# A nanobody against Chitinophagaceae arsenate reductase

## The starting design

The starting design is a 126-residue nanobody (VHH) modelled against arsenate reductase from Chitinophagaceae. Every structure and every effect on binding described here comes from computation, not measurement.

Target sequence: MITLLHINTCSKSRCALDFVQTSHQEFEIRDYIADPLNKAELQDLLEKLKAKPLDIIRKGALLFKEQYEGKVLSDAEWIEVLVEHPALLERPILIDGEVALVGRPPERIAAYLQTKG

Starting nanobody: QVQLVESGGGLVQAGGSLRLSCAVSGRISSNYAAGWFRQAPGKEREFVATILWSSGRTLYADSVKGRFTISRDTAKNMVFLQMNSLKIEDTALYYCAVGQVYEYDLYNDPDEYEYWGQGTQVTVSS

Modelled complex:
């Protein structure tokens, strides 16, 4: 079961959704703004991504630049930032069982779907 | 449905000034930002400035801070970019854009902006 963390206002997220839809594979959409990931879900996601929390924070947002840029926080503290501010989560993200990947560029998602067959 | 039309581009000497305007058709909600982006030939679209429609809070690219000023007129549904102390490297096609924001935040990523104008050319000569 594929889950796409998605928001329709992001052009790269829409591109990833089109790739998933045209793959004809079973999938779900998670609107992570309206239905935010909790701490356990973020920890699980980071394990699948093999990533640090700071790697999936949108550093171009003014909120990040003003409140967090340059600060030294622990991984647990960065996860709490993502819990408090779901809109800071990078997107799109594809989750498929034990695999997760960030769709930037969204063609990474298309390539993954082609190899899954 | 939102449409954007830029104007005010042209040829200007280095050190000069130019004012860009963007007329926005349709209603802009308070949770939107309006911004300016630019693209030089062979380069990716680059963030210039953005302004929160509700409060007028702004965000600028480092390369334009102190030289460019974004503003908006909510009554006339217009966005402006005052460009002073222009440099040759400011030469580009300038785009107006609007997009939804969350928690009154502002973004420098073009992917955040849903609606775009067709652009107005700014050419800075030596």
């Amino acid at each position: 079961m594929i889950t796409l963390l998605h928001i329709n206002t992001c052009s790269k997220s829409r591109c990833a959704l089109d790739f998933v839809q045209t793959s004809h594979q079973e999938f779900e959409i998670r609107d992570y703004i309206a239905d935010p990931l909790n701490k356990a879900e973020l920890q699980d996601l980071l394990e699948k991504l093999k990533a640090k929390p700071l790697d999936i924070i949108r550093k171009g947002a003014l909120l990040f630049k003003e409140q967090y840029e340059g600060k030294v926080l622990s991984d647990a503290e960065w996860i709490e930032v993502l819990v408090e501010h779901p809109a800071l989560l990078e997107r799109p993200i594809l989750i498929d069982g034990e695999v997760a990947l960030v769709g930037r560029p969204p063609e990474r998602i298309a390539a993954y779907l082609q190899t899954k067959g | 449905q939102v449409q954007l039309v830029e104007s005010g581009g042209g040829l200007v000497q280095a050190g000069g000034s130019l004012r860009l305007s963007c007329a926005v058709s349709g209603r802009i909600s308070s949770n939107y930002a309006a911004g300016w982006f630019r693209q030089a030939p062979g380069k990716e679209r680059e963030f210039v400035a953005t302004i929160l429609w509700s409060s007028g809070r702004t965000l600028y690219a480092d390369s334009v801070k102190g030289r460019f000023t974004i503003s908006r007129d909510t009554a006339k549904n217009m966005v402006f970019l005052q460009m002073n102390s222009l440099k040759i490297e400011d030469t580009a096609l300038y785009y107006c854009a609007v997009g939804q924001v969350y928690e009154y935040d502002l973004y420098n990523d073009p992917d955040e902006y849903e609606y775009w104008g067709q652009g107005t050319q700014v050419t800075v000569s030596s």

Residues are numbered sequentially along each chain, not by an antibody scheme. CDR3 makes most of the contacts: its acidic D109, D111 and E112 face the target's K12, R58, R91 and R104, while D105 through N108 lie along the target's G60 to L63. From CDR2, R57 and L59 rest on the target's L62.

Each variant is built on the template, the best design so far, and compared with it. Substitutions are always in the nanobody.

## CDR3 between the target's S11 and H85

D111T + E112Y is predicted to be severely damaging. In the template, D111 hydrogen-bonds to the target's S11 and forms salt bridges with K12 and R104, while E112 pairs with R58 and R91. The variant has no reliable docking position. Losing two negative charges beside a basic patch is a likely cause, though their effects cannot be separated.

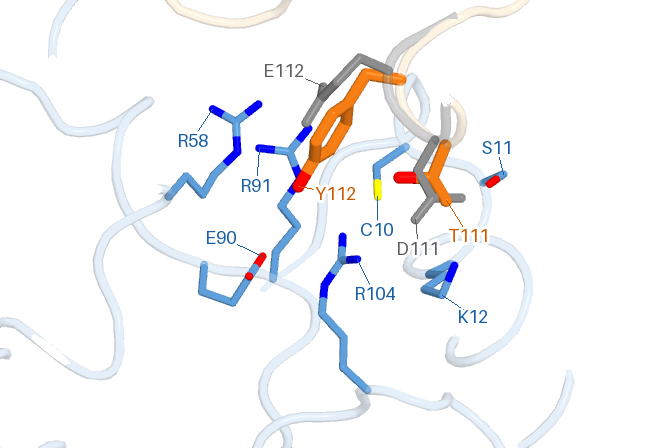
D111T + E112Y laid onto the template's pose near target S11, K12, R58, R91 and R104, with old side chains gray, new ones orange and target residues blue. Each close-up shows one of several predicted models, with close polar atoms joined by dashes; the text goes by what most predictions agree on, which may be fewer bonds.

Y107F is predicted to diminish binding sharply. The tyrosine lies against the target's R58 and A61, and without its hydroxyl the complex cannot be modelled with confidence. Phenylalanine keeps the ring, so these packing contacts do not explain the loss.

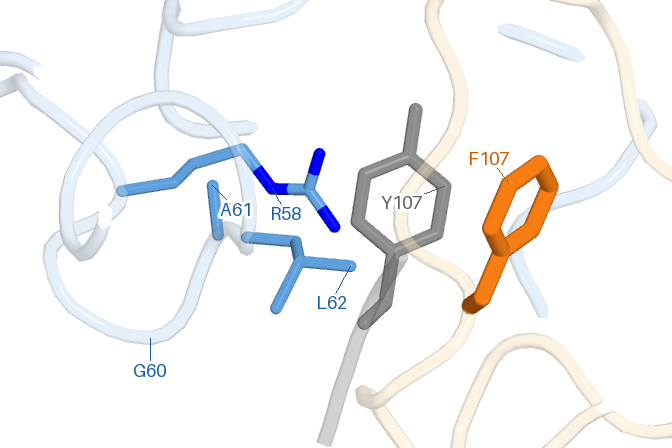
Y107F beside target R58, G60, A61 and L62.

Y102R + D105G is far inferior by the score. Y102 touches the target's I7 and I33 and hydrogen-bonds to T9, while D105 hydrogen-bonds to the backbone of L62 and L63. The variant gives up both an aromatic ring and a carboxylate, and either loss could account for its uncertain placement.

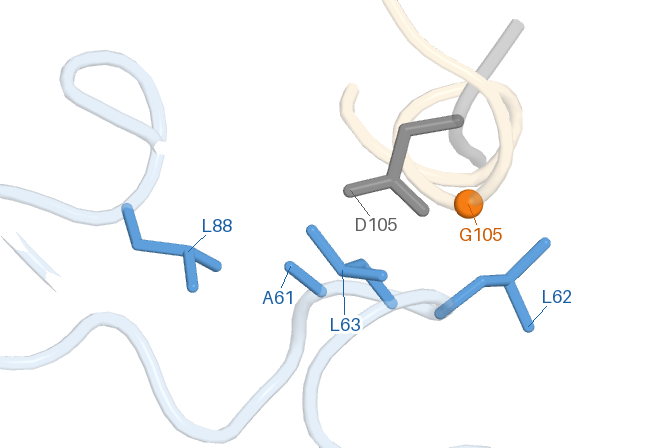
D105G with target A61, L62, L63 and L88.

E103D is predicted to be highly damaging. The glutamate hydrogen-bonds to the target's H85, and no convincing complex emerges with aspartate. The charge is unchanged, which suggests that a side chain one carbon shorter cannot reach its partner.

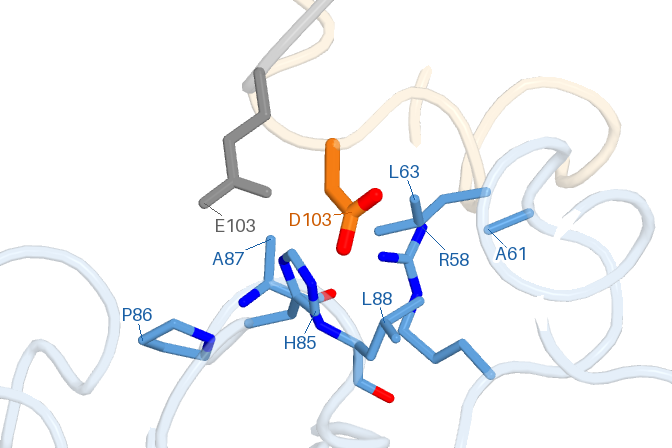
E103D laid onto the template's pose near target L63, H85 and A87.

## Contacts with T9, E66 and the target's arginines

Q100K + D109E is predicted to boost binding. Q100 rests on the target's T9 and D109 pairs with R104, yet neither replacement holds a steady contact in this model. Nearby, D111 gains packing on C10 but loses a hydrogen bond to S11 and its packing on K12, and Y102 leaves I7. These shifts do not explain the gain, and neither substitution can be credited alone. Both enter the template.

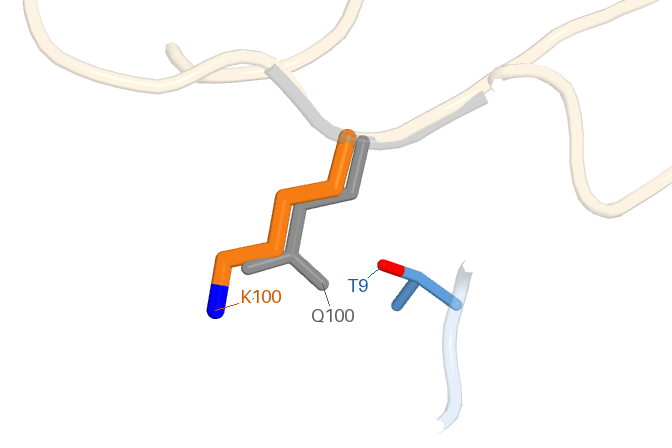
Q100K beside target T9.

R57D is much inferior by the score. This CDR2 arginine leans on the target's L62 and forms a salt bridge with E66. Aspartate would put a negative charge near that glutamate, and repulsion may be why the variant finds no dependable pose.

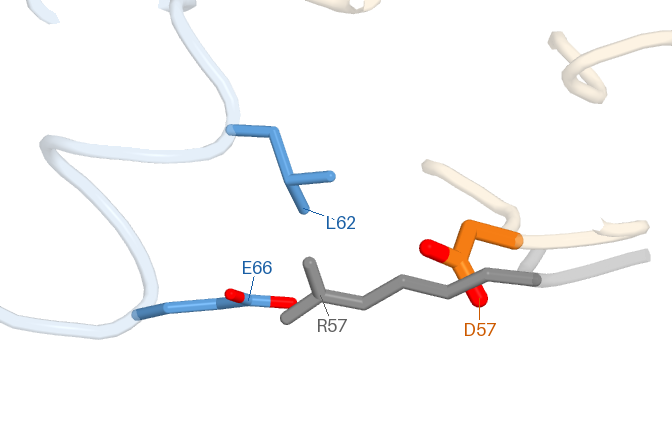
R57D with target L62 and E66.

E112D is predicted to be strongly advantageous. Aspartate keeps the salt bridges to the target's R58 and R91, and neighbouring D111 picks up one with K12, as in the starting design. The shorter, less flexible side chain may seat this part of CDR3 better against the basic patch. D112 is carried forward.

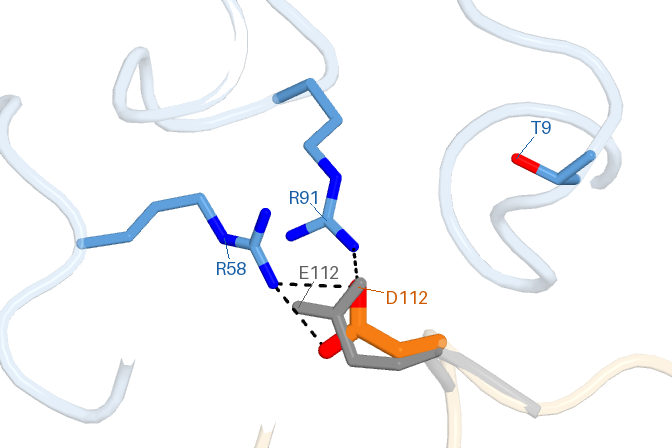
E112D with target T9, R58 and R91.

E114Q is superior by the score. The glutamate only grazes the target's T9, whereas glutamine packs against it and hydrogen-bonds to its backbone. An amide can donate a hydrogen bond where a carboxylate cannot, which plausibly accounts for the gain. Q114 joins the template.

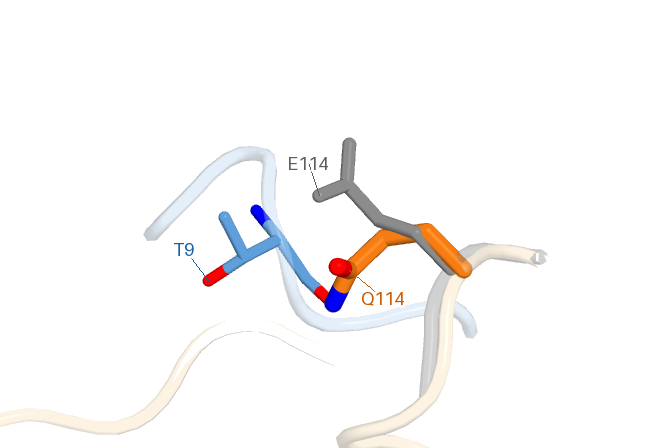
E114Q next to target T9.

## The face along the target's G60 to L63

D105M is predicted to diminish binding greatly. Methionine packs against the target's A61, L63, A87 and L88 but cannot reproduce aspartate's hydrogen bonds to the backbone of L62 and L63. Y102 also loses its hydrogen bond to T9 and a contact with A87, while E103 gains a bond to the A87 backbone. Wider nonpolar contact appears to be a poor trade for polar anchoring.

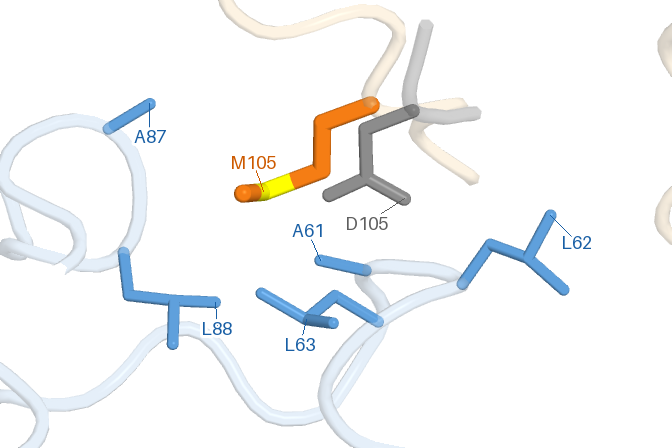
D105M among target A61, L62, L63, A87 and L88.

N108H is predicted to be very damaging. Asparagine sits against the target's G60, and with histidine the nanobody's position becomes uncertain. Packing on glycine means approaching the backbone closely, so there may be no room for a ring.

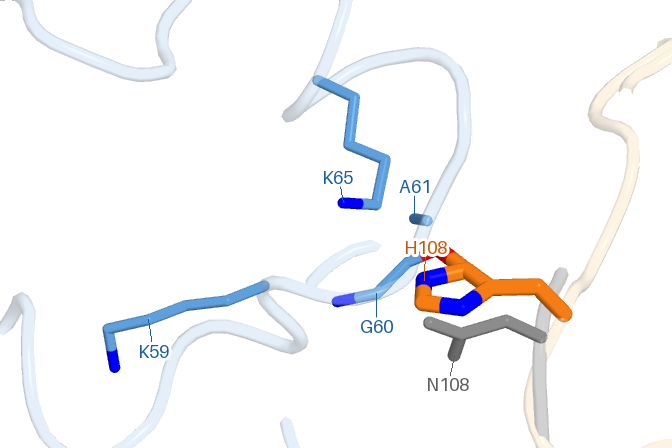
N108H near target K59, G60, A61 and K65.

D105E is far inferior by the score. Glutamate still packs on the target's L63 and hydrogen-bonds to its backbone, but the bond to L62 is gone. E103 loses its bond to H85, and Y102 trades packing on A87 for T9. Charge alone seems insufficient here, since the extra carbon probably displaces the carboxylate.

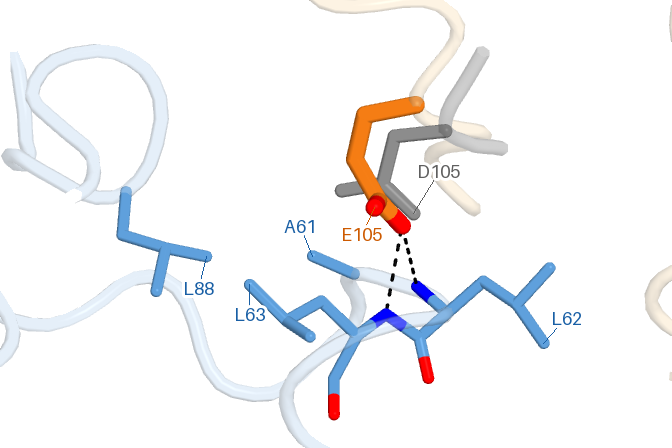
D105E with target A61, L62, L63 and L88.

L106F is predicted to diminish binding substantially. The leucine lies on the target's L62, and the two residues share a backbone hydrogen bond. Phenylalanine yields no trustworthy complex, perhaps because its bulk pushes the backbones apart.

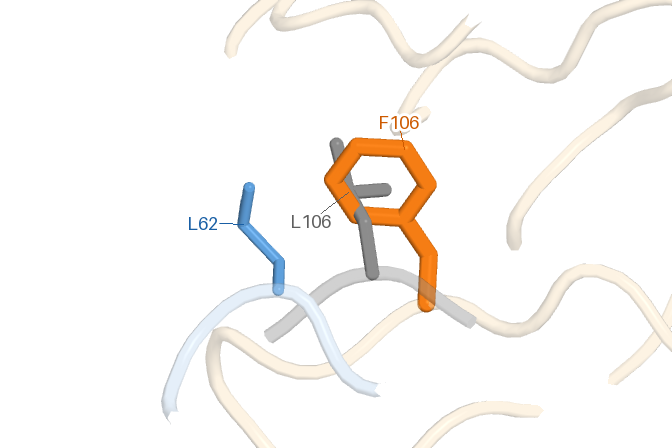
L106F against target L62.

## Contacts with H85 and the basic patch

Y102S + E103A is predicted to be heavily damaging. In this template, Y102 hydrogen-bonds to the target's T9 and touches I33 and A87, while E103 bonds to H85. The small replacements probably reach none of these partners, and the variant does not dock convincingly. Each substitution's share is unknown.

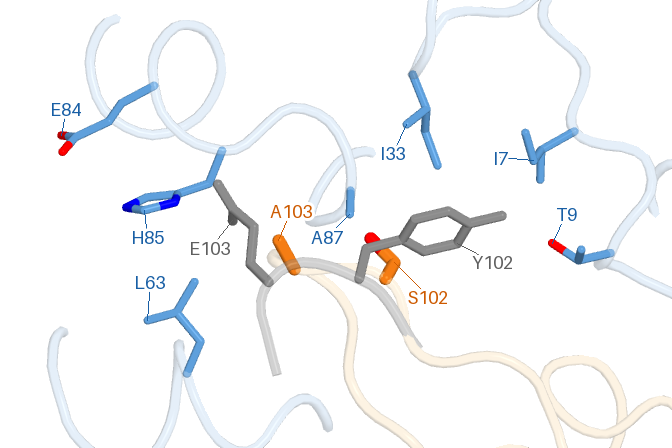
Y102S + E103A laid onto the template's pose near target T9, I33, H85 and A87.

D112E, which restores the starting residue, is much inferior by the score. Both acids pair with the target's R58 and R91, and the nanobody's R57 even regains contact with L62. The contacts do not explain the drop, but the comparison in both directions points to a preference for the shorter side chain.

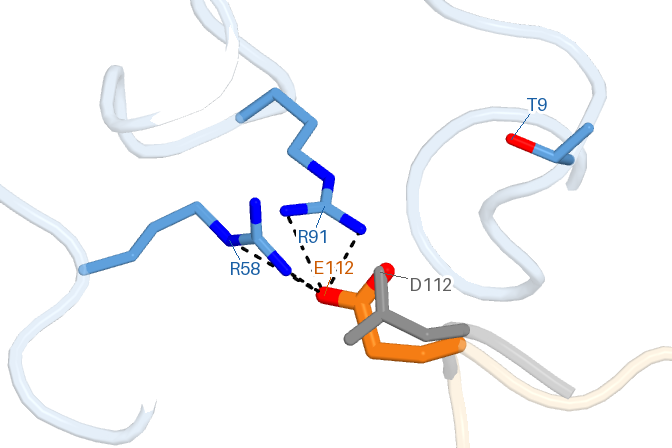
D112E with target T9, R58 and R91.

## CDR2 and CDR3 around the target's L62

K100R + D105I is predicted to diminish binding steeply. K100 touches the target's T9 in this template, whereas arginine has no stable partner. Isoleucine packs on A61 and L63 without aspartate's backbone hydrogen bonds. New links from Y107 to the A87 backbone and from E109 to R58 do not compensate. The result resembles D105M, though K100R may contribute.

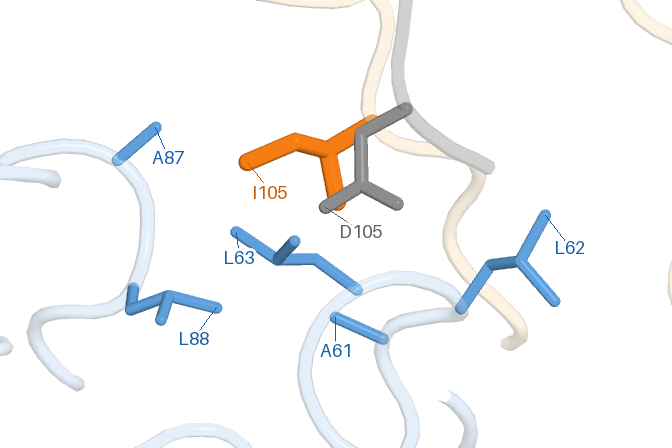
D105I among target A61, L62, L63, A87 and L88.

R57T + L59Q is predicted to be deeply damaging. R57 pairs with the target's E66, and L59 rests on L62 and K65. The variant removes the positive charge and makes a hydrophobic contact polar, and either change could explain why its placement is unreliable.

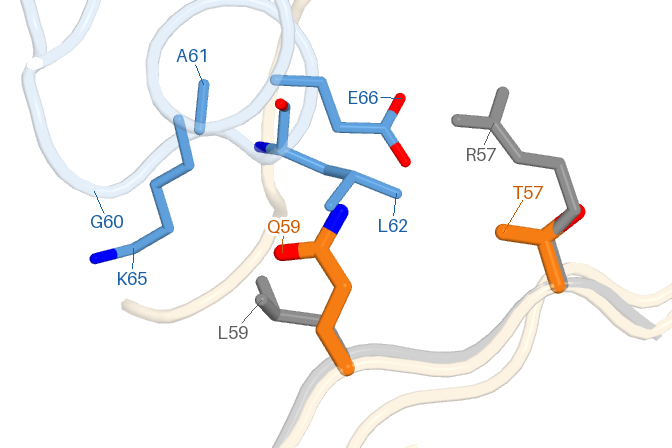
R57T + L59Q laid onto the template's pose near target L62, K65 and E66.

E103T + D105A is far inferior by the score. It removes the carboxylates that hydrogen-bond to the target's H85 and to the backbone of L62 and L63, and no well-defined complex results. This agrees with the single substitutions at both positions, without showing which loss matters more.

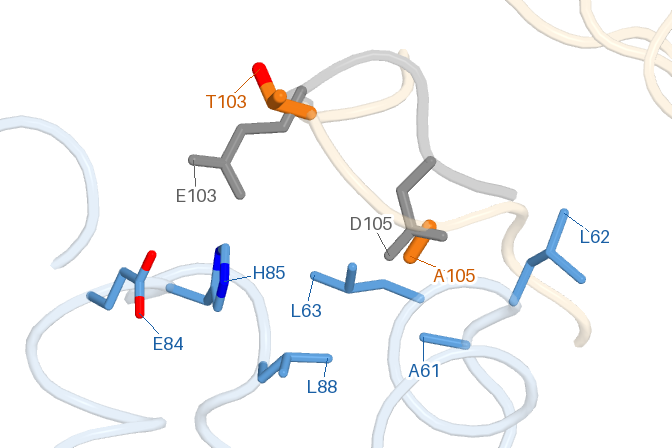
E103T + D105A laid onto the template's pose near target L62, L63 and H85.

## The final design

The best design carries Q100K + D109E + E112D + E114Q. It is far superior to the starting design by the score, and its interface is predicted with confidence.

Final nanobody: QVQLVESGGGLVQAGGSLRLSCAVSGRISSNYAAGWFRQAPGKEREFVATILWSSGRTLYADSVKGRFTISRDTAKNMVFLQMNSLKIEDTALYYCAVGKVYEYDLYNEPDDYQYWGQGTQVTVSS

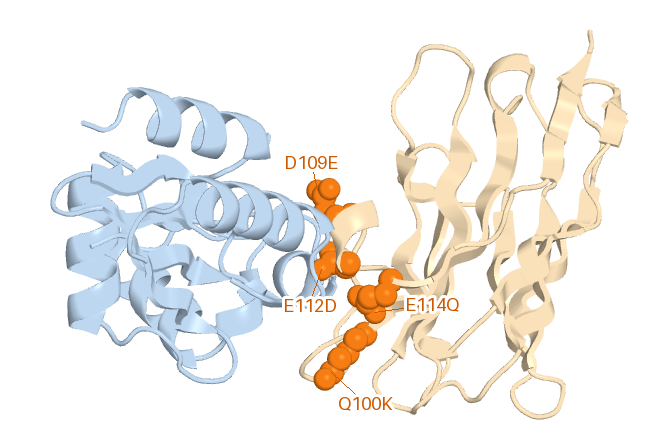
The final complex, with the target pale blue, the nanobody pale orange and side chains that differ from the start as orange spheres.

## What this target wants

The predictions favor acids of the right length: aspartate at nanobody position 112 for the target's R58 and R91, aspartate at 105 for the backbone of L62 and L63, and glutamate at 103 for H85. They also favor glutamine at 114 beside the target's T9 and arginine at 57 opposite E66. Along the target's R58 to L62, the nanobody's L106, Y107 and N108 each outperform the one alternative tried.

The nanobody's D111 faces K12 and R104, its Y102 faces T9 and I33, and its L59 faces L62 and K65. All three look worth keeping, although they are changed only in pairs. K100 and E109 are likewise favored only together.

The models argue against neutralizing the acids at 103, 105, 111 and 112, reversing the charge at 57, putting rings at 106 or 108, and exchanging backbone hydrogen bonds for hydrophobic packing. Swaps between aspartate and glutamate deserve particular care, since a single carbon can shift predicted binding greatly in either direction.